The target was a GIY-YIG nuclease family protein from Alphaproteobacteria, or possibly one domain of it.

Target sequence: MAGNYVVLREEPAGFTVVLAGTSEDLSGARTKWRKAARDQSSTHVFTRLNVSRAVRVAEHDDLVAHYRPKVSSEAEA

Starting antibody, heavy then light variable domain, each numbered straight through from its first residue: VH: QVQLQQSGPGLVKPSQTLSLTCAISGDSITSYHRSWNWIRQSPSRGLEWLGRIYYDSSWKNDYALSVKSRITINPDTSKNQFSLQLNSVTPEDTAVYYCARFRTGRLGLSSIWGQGTLVTVSS VL: DIQMTQSPSSLSASVGDRVTITCRASQTIFIFLAWYQQKPGKAPKLLIYAGSNLESGVPSRFSGSGSGTDFTLTISSLQPEDFATYYCQQYLSTLTFGQGTKVEIK

The predicted pose of the binder on its target:
């Protein structure tokens, strides 16, 4: 299923968004989630199903603007 | 058992600096997975988080946007204390001020609060 | 900063009533939402964390629900000791409190 995702790292004083992304198939994004766990010590993933590409891109841009993830992510082409 | 003891003056004149101190017993200010916070409360605004510091390889701070231009929170590791300084106060800064330790882990949260200090800003 | 808006600001209720308080975040905070109870002259007491998890020692008549931006605190049968002010608080990246909801005796 297509959707948006956000990867977080637990911090002493809260949580840091380390990666935000979109995928046409969220099961295929697990490779990126595992990489973030290894490289950024991420601890949580939240997903939201979203079948519209235009809405996924807009939601992604909003998440990036609000949370400024440490790992660069790109909207789907 | 962890306790937070507040100290500082209860009356401050407008345009001056409000200063408070929170002494920590039963815990270390440099322990990880903890943050050291200041919160204030007034009848008109309810509870308002002002900011925090915490140690993670170095001292880190976060300040509420509403006070960011006027606030400083500093650690004093030798005394196991942390302070609040709020510059250029007005009567709208009159409130009960609390220090608090917050711990987060996984999804959880815990808090330990100081006794509260009423600070009145008046000429 | 993430804005937290509570509703209602106050309510009057009788012992035994079901009370519902809502909290809305200006952006998603996922599940990182806590509820506090505060009685006059005392520091706030944590009731619920992660949207729905009861803190130890909190009576089961308190429950929390919601995720994302919309959260609800429910007291299933109001007791005399429950007349207090209730606050929501997000703890995702910084901390912010809602403006509070005062629950008063009808």
């Amino acid at each position: 299923m297509a959707g948006n995702y956000v990867v977080l790292r637990e911090e002493p004083a809260g949580f840091t968004v380390v990666l935000a992304g979109t995928s046409e198939d969220l099961s295929g994004a697990r490779t990126k989630w595992r990489k973030a766990a290894r490289d950024q010590s991420s601890t949580h993933v939240f997903t939201r199903l979203n079948v519209s590409r235009a809405v996924r891109v807009a939601e992604h841009d909003d998440l990036v603007a609000h949370y400024r993830p440490k790992v660069s992510s790109e909207a789907e082409a | 058992q962890v306790q937070l003891q507040q100290s500082g003056p209860g009356l401050v004149k407008p345009s001056q600096t409000l200063s408070l101190t929170c002494a920590i017993s039963g815990d270390s200010i440099t322990s990880y997975h903890r943050s050291w916070n200041w919160i204030r409360q007034s009848p008109s605004r309810g509870l308002e988080w002002l900011g925090r510091i915490y140690y993670d390889s170095s001292w880190k701070n976060d300040y509420a946007l509403s006070v960011k231009s006027r606030i400083t929170i500093n650690p004093d590791t030798s005394k196991n204390q942390f302070s609040l300084q709020l510059n250029s106060v007005t009567p709208e800064d009159t409130a009960v001020y609390y220090c608090a330790r917050f711990r987060t882990g996984r999804l959880g949260l815990s808090s330990i609060w100081g006794q509260g200090t009423l600070v009145t800003v008046s000429s | 900063d993430i804005q937290m808006t509570q509703s209602p600001s106050s309510l009057s209720a009788s012992v035994g009533d079901r009370v519902t308080i809502t909290c809305r975040a200006s952006q998603t905070i996922f599940i990182f939402l806590a509820w506090y109870q505060q009685k006059p002259g005392k520091a706030p007491k944590l009731l619920i964390y992660a949207g729905s998890n009861l803190e130890s020692g909190v009576p089961s008549r308190f429950s929390g629900s919601g995720s994302g931006t919309d959260f609800t605190l429910t007291i299933s049968s109001l007791q005399p000791e429950d007349f207090a002010t209730y606050y929501c608080q997000q703890y995702l990246s910084t901390l912010t409190f809602g403006q509070g909801t005062k629950v008063e005796i009808k």

Every structure and every outcome below is a structure prediction model's opinion of the interface; none was measured in a laboratory.

### Design 1: heavy R106M

Heavy R106M, in CDR-H3, was predicted to impair binding relative to the parent sequence, here the starting antibody. The edit exchanged a long, positively charged side chain for a long, uncharged, greasy one. Neither version was placed reliably against the target, so there were no dependable contacts to compare and the contacts cannot explain the result. R106 stayed.

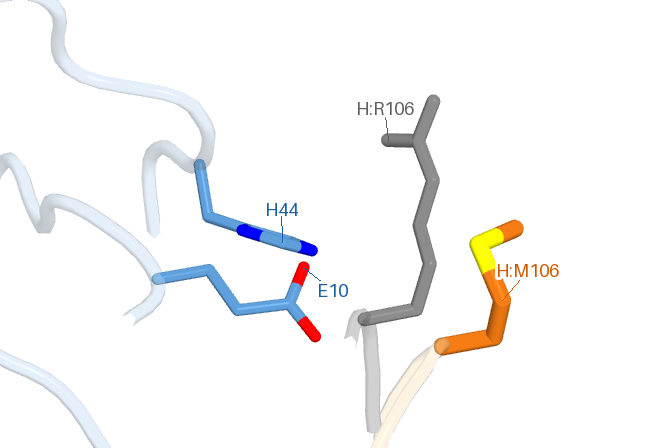
Close-up of heavy R106M, with the old side chain in gray, the new one in orange and target residues E10 and H44 in blue. In every panel, a dashed line is a polar contact in that particular model; the discussion ignores those that don't recur across predictions.

### Design 2: heavy T104I + light L92F

Heavy T104I, in CDR-H3, and light L92F, in CDR-L3, were made together, and the pair came out ahead in the prediction. The parent had no trustworthy placement at either position. In the new model, heavy I104 lay against target A13 and F15. Light F92 sat among target L8, F15, V17 and Y67, and its backbone hydrogen-bonded to the backbone of F15. A likely reason is that both edits offered more hydrophobic surface to a largely nonpolar patch, though the pair does not show how much each contributed. Both edits were carried forward.

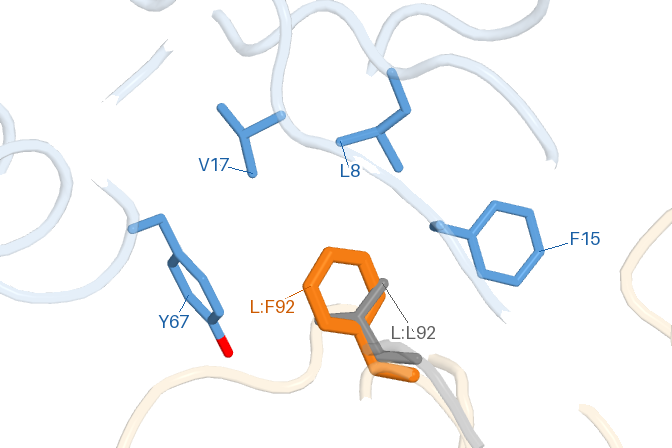
Close-up of light L92F with target residues L8, F15, V17 and Y67.

### Design 3: light Y91M

Light Y91M, in CDR-L3, was predicted to diminish binding by a large margin. In the parent sequence, Y91 lightly touched target G14 and F15, next door to the newly added F92. With methionine there, the model no longer gave a dependable placement. Methionine is hydrophobic but has no aromatic ring, and losing that ring near F15 may have mattered, even though the original contact was slight. Y91 was kept.

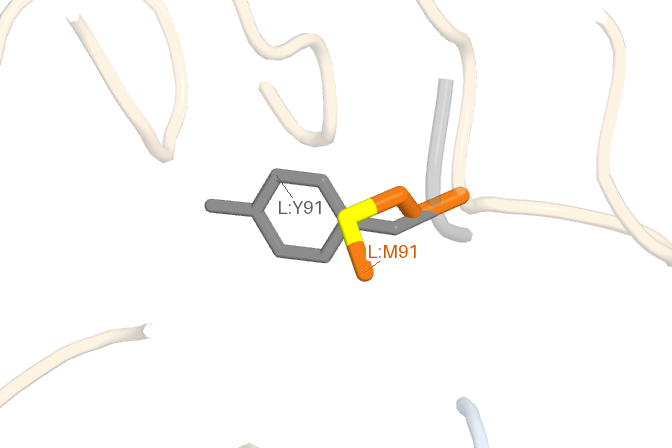
Close-up of light Y91M laid onto the earlier design's pose, where no target residue is close enough to be drawn.

### Design 4: heavy Y54F + light F32H

Heavy Y54F, in CDR-H2, and light F32H, in CDR-L1, underperformed in silico by a wide margin. In the parent sequence, heavy Y54 rested on target P12 and A13, while light F32 packed against L8, F15 and F46. Neither replacement was placed reliably. Histidine is more polar than phenylalanine and may have suited that greasy pocket poorly. The loss of tyrosine's hydroxyl could also have contributed, and the paired test cannot divide the blame. Both original residues remained.

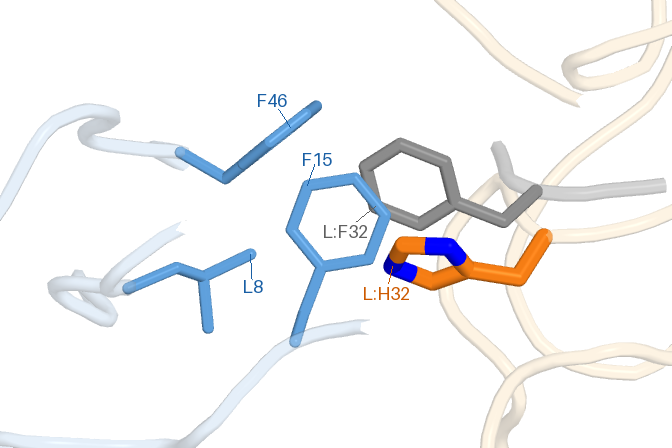
Close-up of light F32H laid onto the earlier design's pose, with target residues L8, F15 and F46.

### Design 5: heavy G105I

Heavy G105I, in CDR-H3, came out far behind in the prediction. G105 had made only marginal contact with target E10, and the isoleucine version lost a reliable placement altogether. The edit put a bulky, water-avoiding side chain where there had been none, close to a negatively charged residue. That mismatch is a plausible cause. The parent sequence kept its glycine.

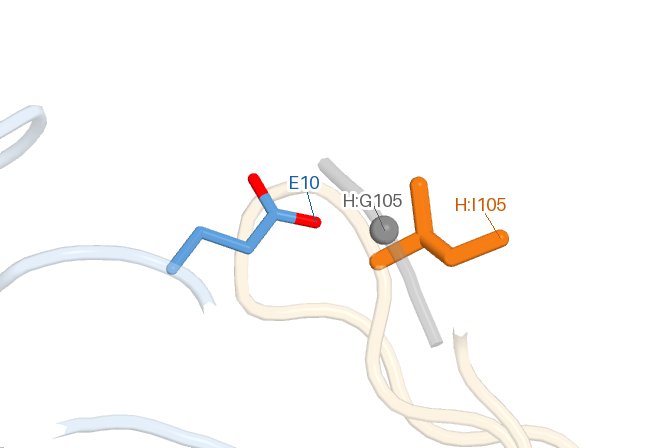
Close-up of heavy G105I with target residue E10.

### Design 6: heavy R106N

Heavy R106N returned to the CDR-H3 position tried in the first design, and it outperformed the parent sequence in silico. R106 had only grazed target E10, whereas N106 made a hydrogen bond to E10 through its own backbone. Nearby, heavy I104 now also packed on E10, and heavy L107 gained a backbone hydrogen bond to E10 along with packing on F15. Asparagine is shorter than arginine, which may have let this stretch of the loop settle closer to the target. N106 joined the parent sequence.

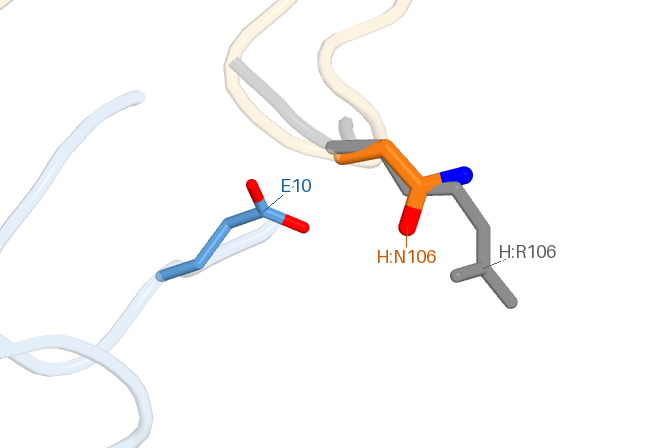
Close-up of heavy R106N with target residue E10.

### Design 7: heavy N106I

Heavy N106I, at the same CDR-H3 position, was predicted to diminish binding sharply. The parent's N106 held E10 through a backbone hydrogen bond, but with isoleucine the model gave no dependable placement. Because any residue there has a backbone, the side chain is the likelier source of trouble: isoleucine is branched and hydrophobic, a poor match for a spot beside a charged glutamate. N106 was retained.

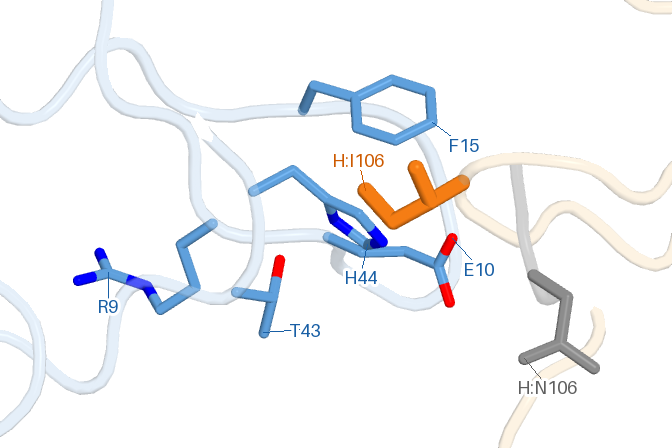
Close-up of heavy N106I laid onto the earlier design's pose, with target residues R9, E10, F15, T43 and H44.

### Design 8: heavy S35V

Heavy S35V, in CDR-H1, was predicted to improve binding. S35 had made no lasting contact with the target, while V35 packed against A13. Serine is small and polar; valine is somewhat larger and hydrophobic, so it probably complemented the alanine's methyl group better. V35 was carried forward.

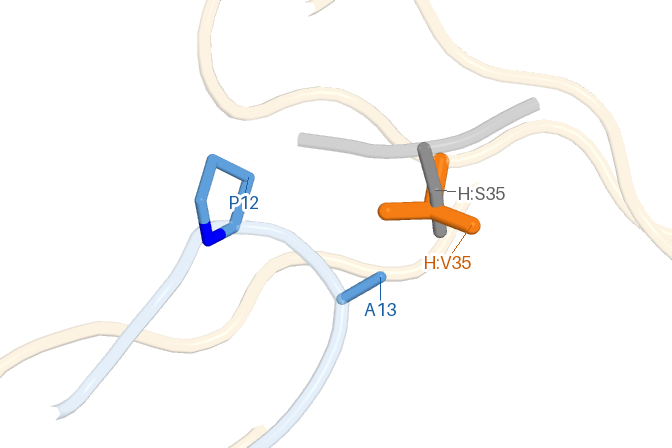
Close-up of heavy S35V with target residues P12 and A13.

### Design 9: heavy R52L + heavy Y54Q

Heavy R52L and heavy Y54Q, both in CDR-H2, came out far behind the parent sequence in the prediction. Before the edits, the R52 side chain hydrogen-bonded to the backbone of target A13 and also packed on that residue, and Y54 lay against A13 as well. Neither new residue was placed dependably. Leucine cannot form a side-chain hydrogen bond and glutamine has no aromatic ring, so each edit removed something that may have been useful, but their separate effects are unknown. R52 and Y54 both stayed.

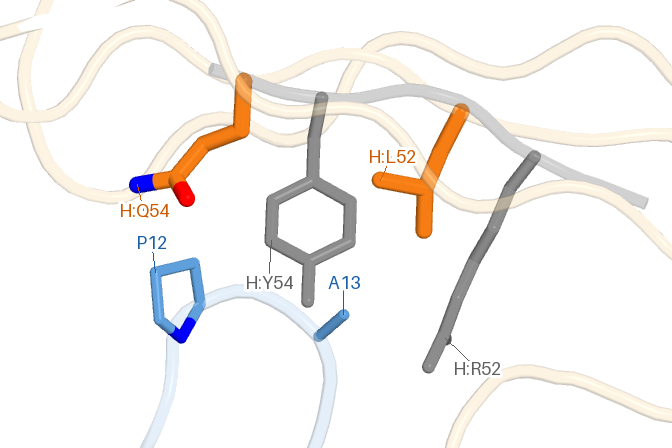
Close-up of heavy R52L and heavy Y54Q with target residues P12 and A13.

### Design 10: light T28F

Light T28F, in CDR-L1, was predicted to impair binding severely, even though it added contacts. T28 had hydrogen-bonded to target Y67 through its backbone. F28 kept that bond and also packed on R48, E59 and L63. Elsewhere, heavy D56 gained packing on P12, but heavy I104 lost its packing on E10, heavy L107 its backbone bond to E10, and light Q27 its packing on Y67. The much larger ring may have shifted the antibody enough to cost those contacts. T28 was kept.

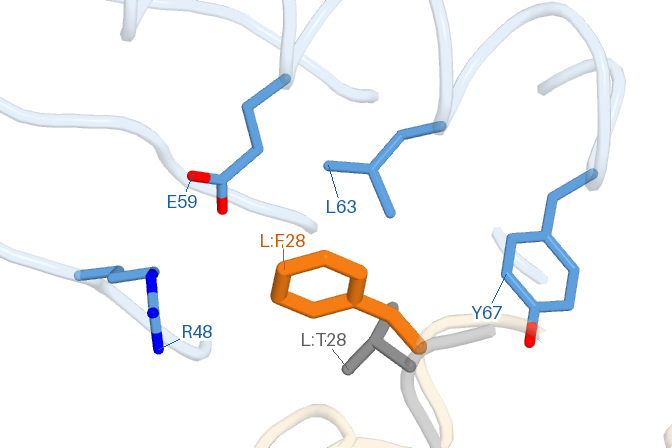
Close-up of light T28F with target residues R48, E59, L63 and Y67.

### Design 11: heavy R52A + light F30Y

Heavy R52A, in CDR-H2, and light F30Y, in CDR-L1, underperformed the parent sequence in silico. A52 had no steady contact, so both the side-chain hydrogen bond to the backbone of A13 and the packing there were gone. Light Y30 still packed on target V6 and F46 but no longer on L63. Heavy V35 gained packing on P12, while light Q27 lost a hydrogen bond to Y67. Alanine is too short and nonpolar to replace what arginine did, which may account for part of the decline; the share due to F30Y is unresolved. Neither edit was kept.

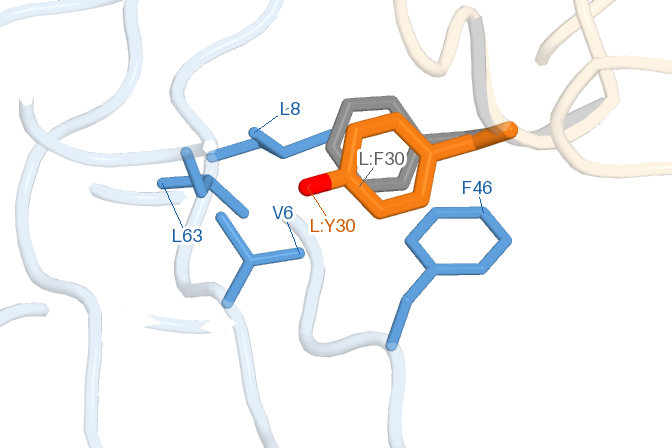
Close-up of light F30Y with target residues V6, L8, F46 and L63.

### Design 12: heavy L107A

Heavy L107A, in CDR-H3, was predicted to leave binding about unchanged. L107 had packed on target F15 and H44 and held E10 through a backbone hydrogen bond. A107 kept the backbone bond but lost the packing. The prediction therefore seemed to depend little on the bulk of this side chain. With no gain to carry forward, the parent sequence kept leucine.

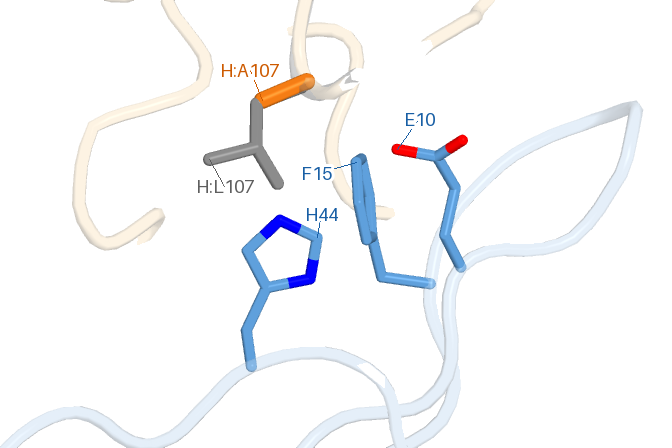
Close-up of heavy L107A with target residues E10, F15 and H44.

### Design 13: light F30S

Light F30S, in CDR-L1, was predicted to diminish binding by a large margin. F30 had packed on target V6, F46 and L63, all hydrophobic, and S30 was not placed dependably. Serine is small and polar, so it could not fill the space of a phenylalanine ring or offer the same greasy surface, a probable reason for the drop. F30 remained.

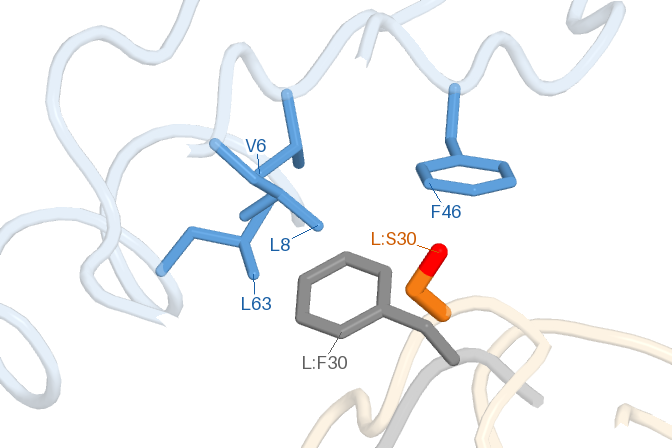
Close-up of light F30S with target residues V6, L8, F46 and L63.

### Design 14: heavy H33F + heavy V35I

Heavy H33F and heavy V35I, both in CDR-H1, came out behind the parent sequence in the prediction. Locally they added contact: F33 packed on target P12, which H33 had only brushed, and I35 covered both P12 and A13 where V35 had reached A13 alone. Heavy D56 also gained packing on P12. In exchange, heavy I104 lost its packing on E10 and light Y91 its packing on F15. The added bulk may have disturbed the fit elsewhere, but the test does not separate the two edits. H33 and V35 stayed.

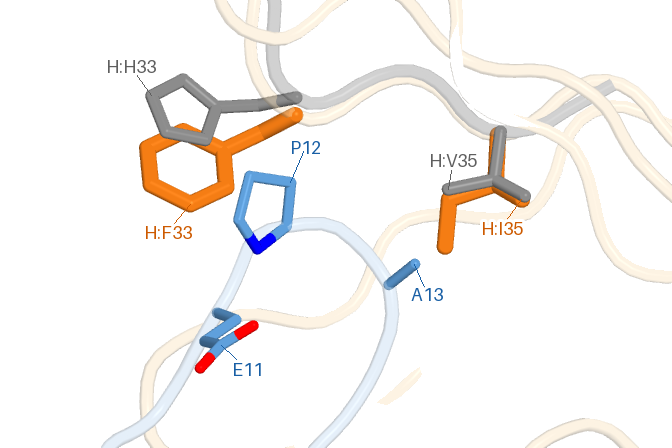
Close-up of heavy H33F and heavy V35I with target residues E11, P12 and A13.

### Design 15: heavy H33R + heavy G105N

Heavy H33R, in CDR-H1, and heavy G105N, in CDR-H3, were together predicted to boost binding. H33 had only brushed target P12, whereas R33 formed a salt bridge with E10. N105 touched E10 as lightly as G105 had, and heavy D56 gained packing on P12. The new pairing of opposite charges is the clearest candidate for the gain, although G105N was never tested alone. Both edits entered the parent sequence.

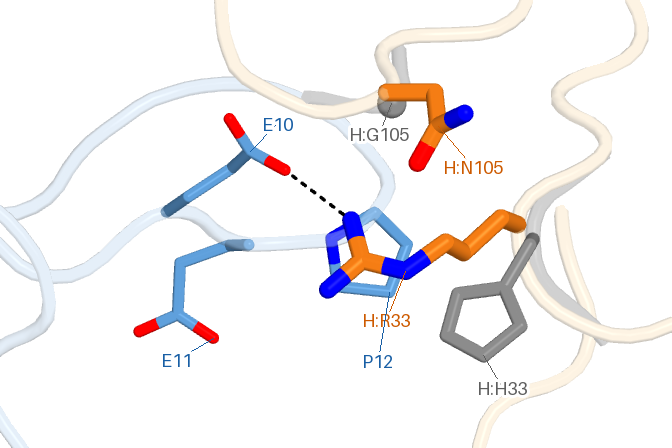
Close-up of heavy H33R and heavy G105N with target residues E10, E11 and P12.

### Design 16: heavy Y32S + light F32I

Heavy Y32S, in CDR-H1, and light F32I, in CDR-L1, were predicted to make no real difference. Heavy Y32 had only skimmed target P12, and S32 had no steady contact. Light I32 kept its packing on F15 but lost L8 and F46. Light F30 gained packing on those same two residues, and heavy N106 gained a hydrogen bond to H44. These gains may have offset the losses. The parent sequence was left as it was.

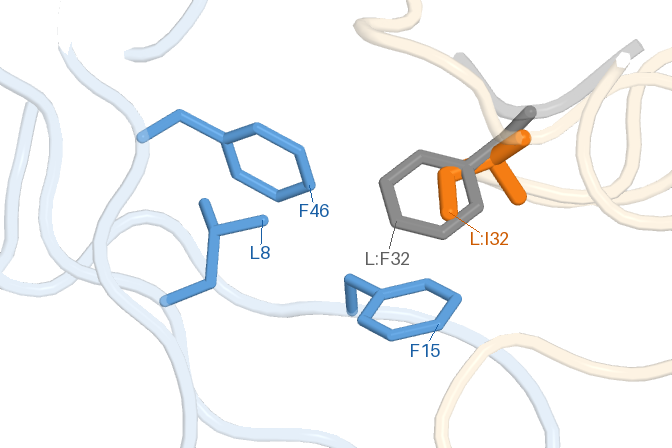
Close-up of light F32I with target residues L8, F15 and F46.

### Design 17: heavy I29V + heavy N105R

Heavy I29V, in CDR-H1, and heavy N105R, in CDR-H3, came out level with the parent sequence in the prediction. Position 29 had no steady target contact before or after. R105, like N105, made only slight contact with E10, so its positive charge brought no visible new interaction. That near-identical picture fits the flat result. Neither edit was adopted.

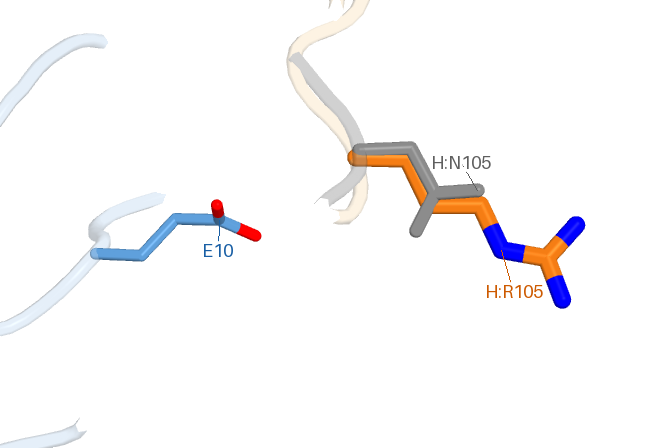
Close-up of heavy N105R with target residue E10.

### The best design and what the target favors

The best design overall was the one that introduced heavy H33R + G105N. It also carried heavy S35V, T104I and R106N and light L92F, and it was predicted to be far better than the starting antibody, with a confidently modelled interface.

Final sequence, heavy then light: VH: QVQLQQSGPGLVKPSQTLSLTCAISGDSITSYRRVWNWIRQSPSRGLEWLGRIYYDSSWKNDYALSVKSRITINPDTSKNQFSLQLNSVTPEDTAVYYCARFRINNLGLSSIWGQGTLVTVSS VL: DIQMTQSPSSLSASVGDRVTITCRASQTIFIFLAWYQQKPGKAPKLLIYAGSNLESGVPSRFSGSGSGTDFTLTISSLQPEDFATYYCQQYFSTLTFGQGTKVEIK

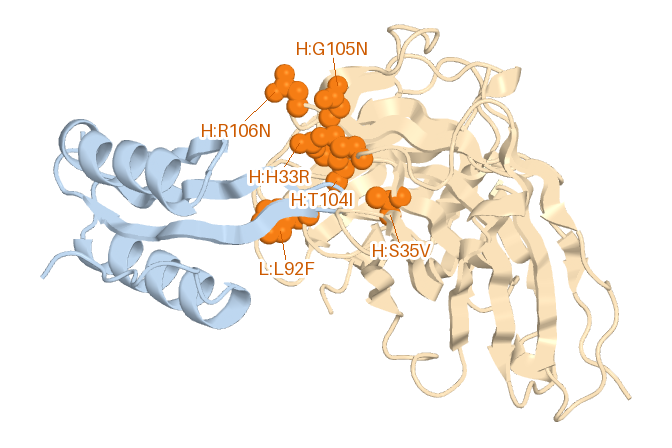
The whole final complex, with the target in pale blue, the antibody in pale orange and the side chains that differ from the start shown as orange spheres.

The predictions favor a binder that covers the target's hydrophobic surface with aromatic side chains from the light chain. Light F30 and F92 lay along V6, L8, F15, V17, L63 and Y67. At position 30, serine alone was strongly disfavored; tyrosine kept part of the packing but was tested only alongside another edit. Light F32 also belonged to this surface. Isoleucine there was tolerated in a paired test, while histidine appeared in a pair that fared far worse. Light Y91 was best left as tyrosine, and light T28 was best kept small.

Around target E10, the predictions favor polar or positively charged neighbors. Heavy R33 supplied a salt bridge, though its benefit was seen only together with G105N. Heavy N106 did better than arginine or isoleucine, and isoleucine at heavy 105 was also strongly disfavored. Asparagine and arginine at 105 were about equal, so that position needs little beyond avoiding greasy bulk.

At P12 and A13, the predictions favor keeping heavy R52, whose side chain held the backbone of A13, and heavy Y54 beside it. Every replacement at these positions accompanied a decline, but always in a pair, so their individual importance remains uncertain. Heavy V35 added modest hydrophobic packing on A13, while the larger isoleucine, tried with H33F, brought no benefit. Heavy L107 could be trimmed to alanine without a predicted loss.

The broader caution is that added contact was not enough by itself. Large side chains at light 28, and at heavy 33 and 35 together, touched more of the target nearby yet were predicted to bind less well, as contacts elsewhere were lost.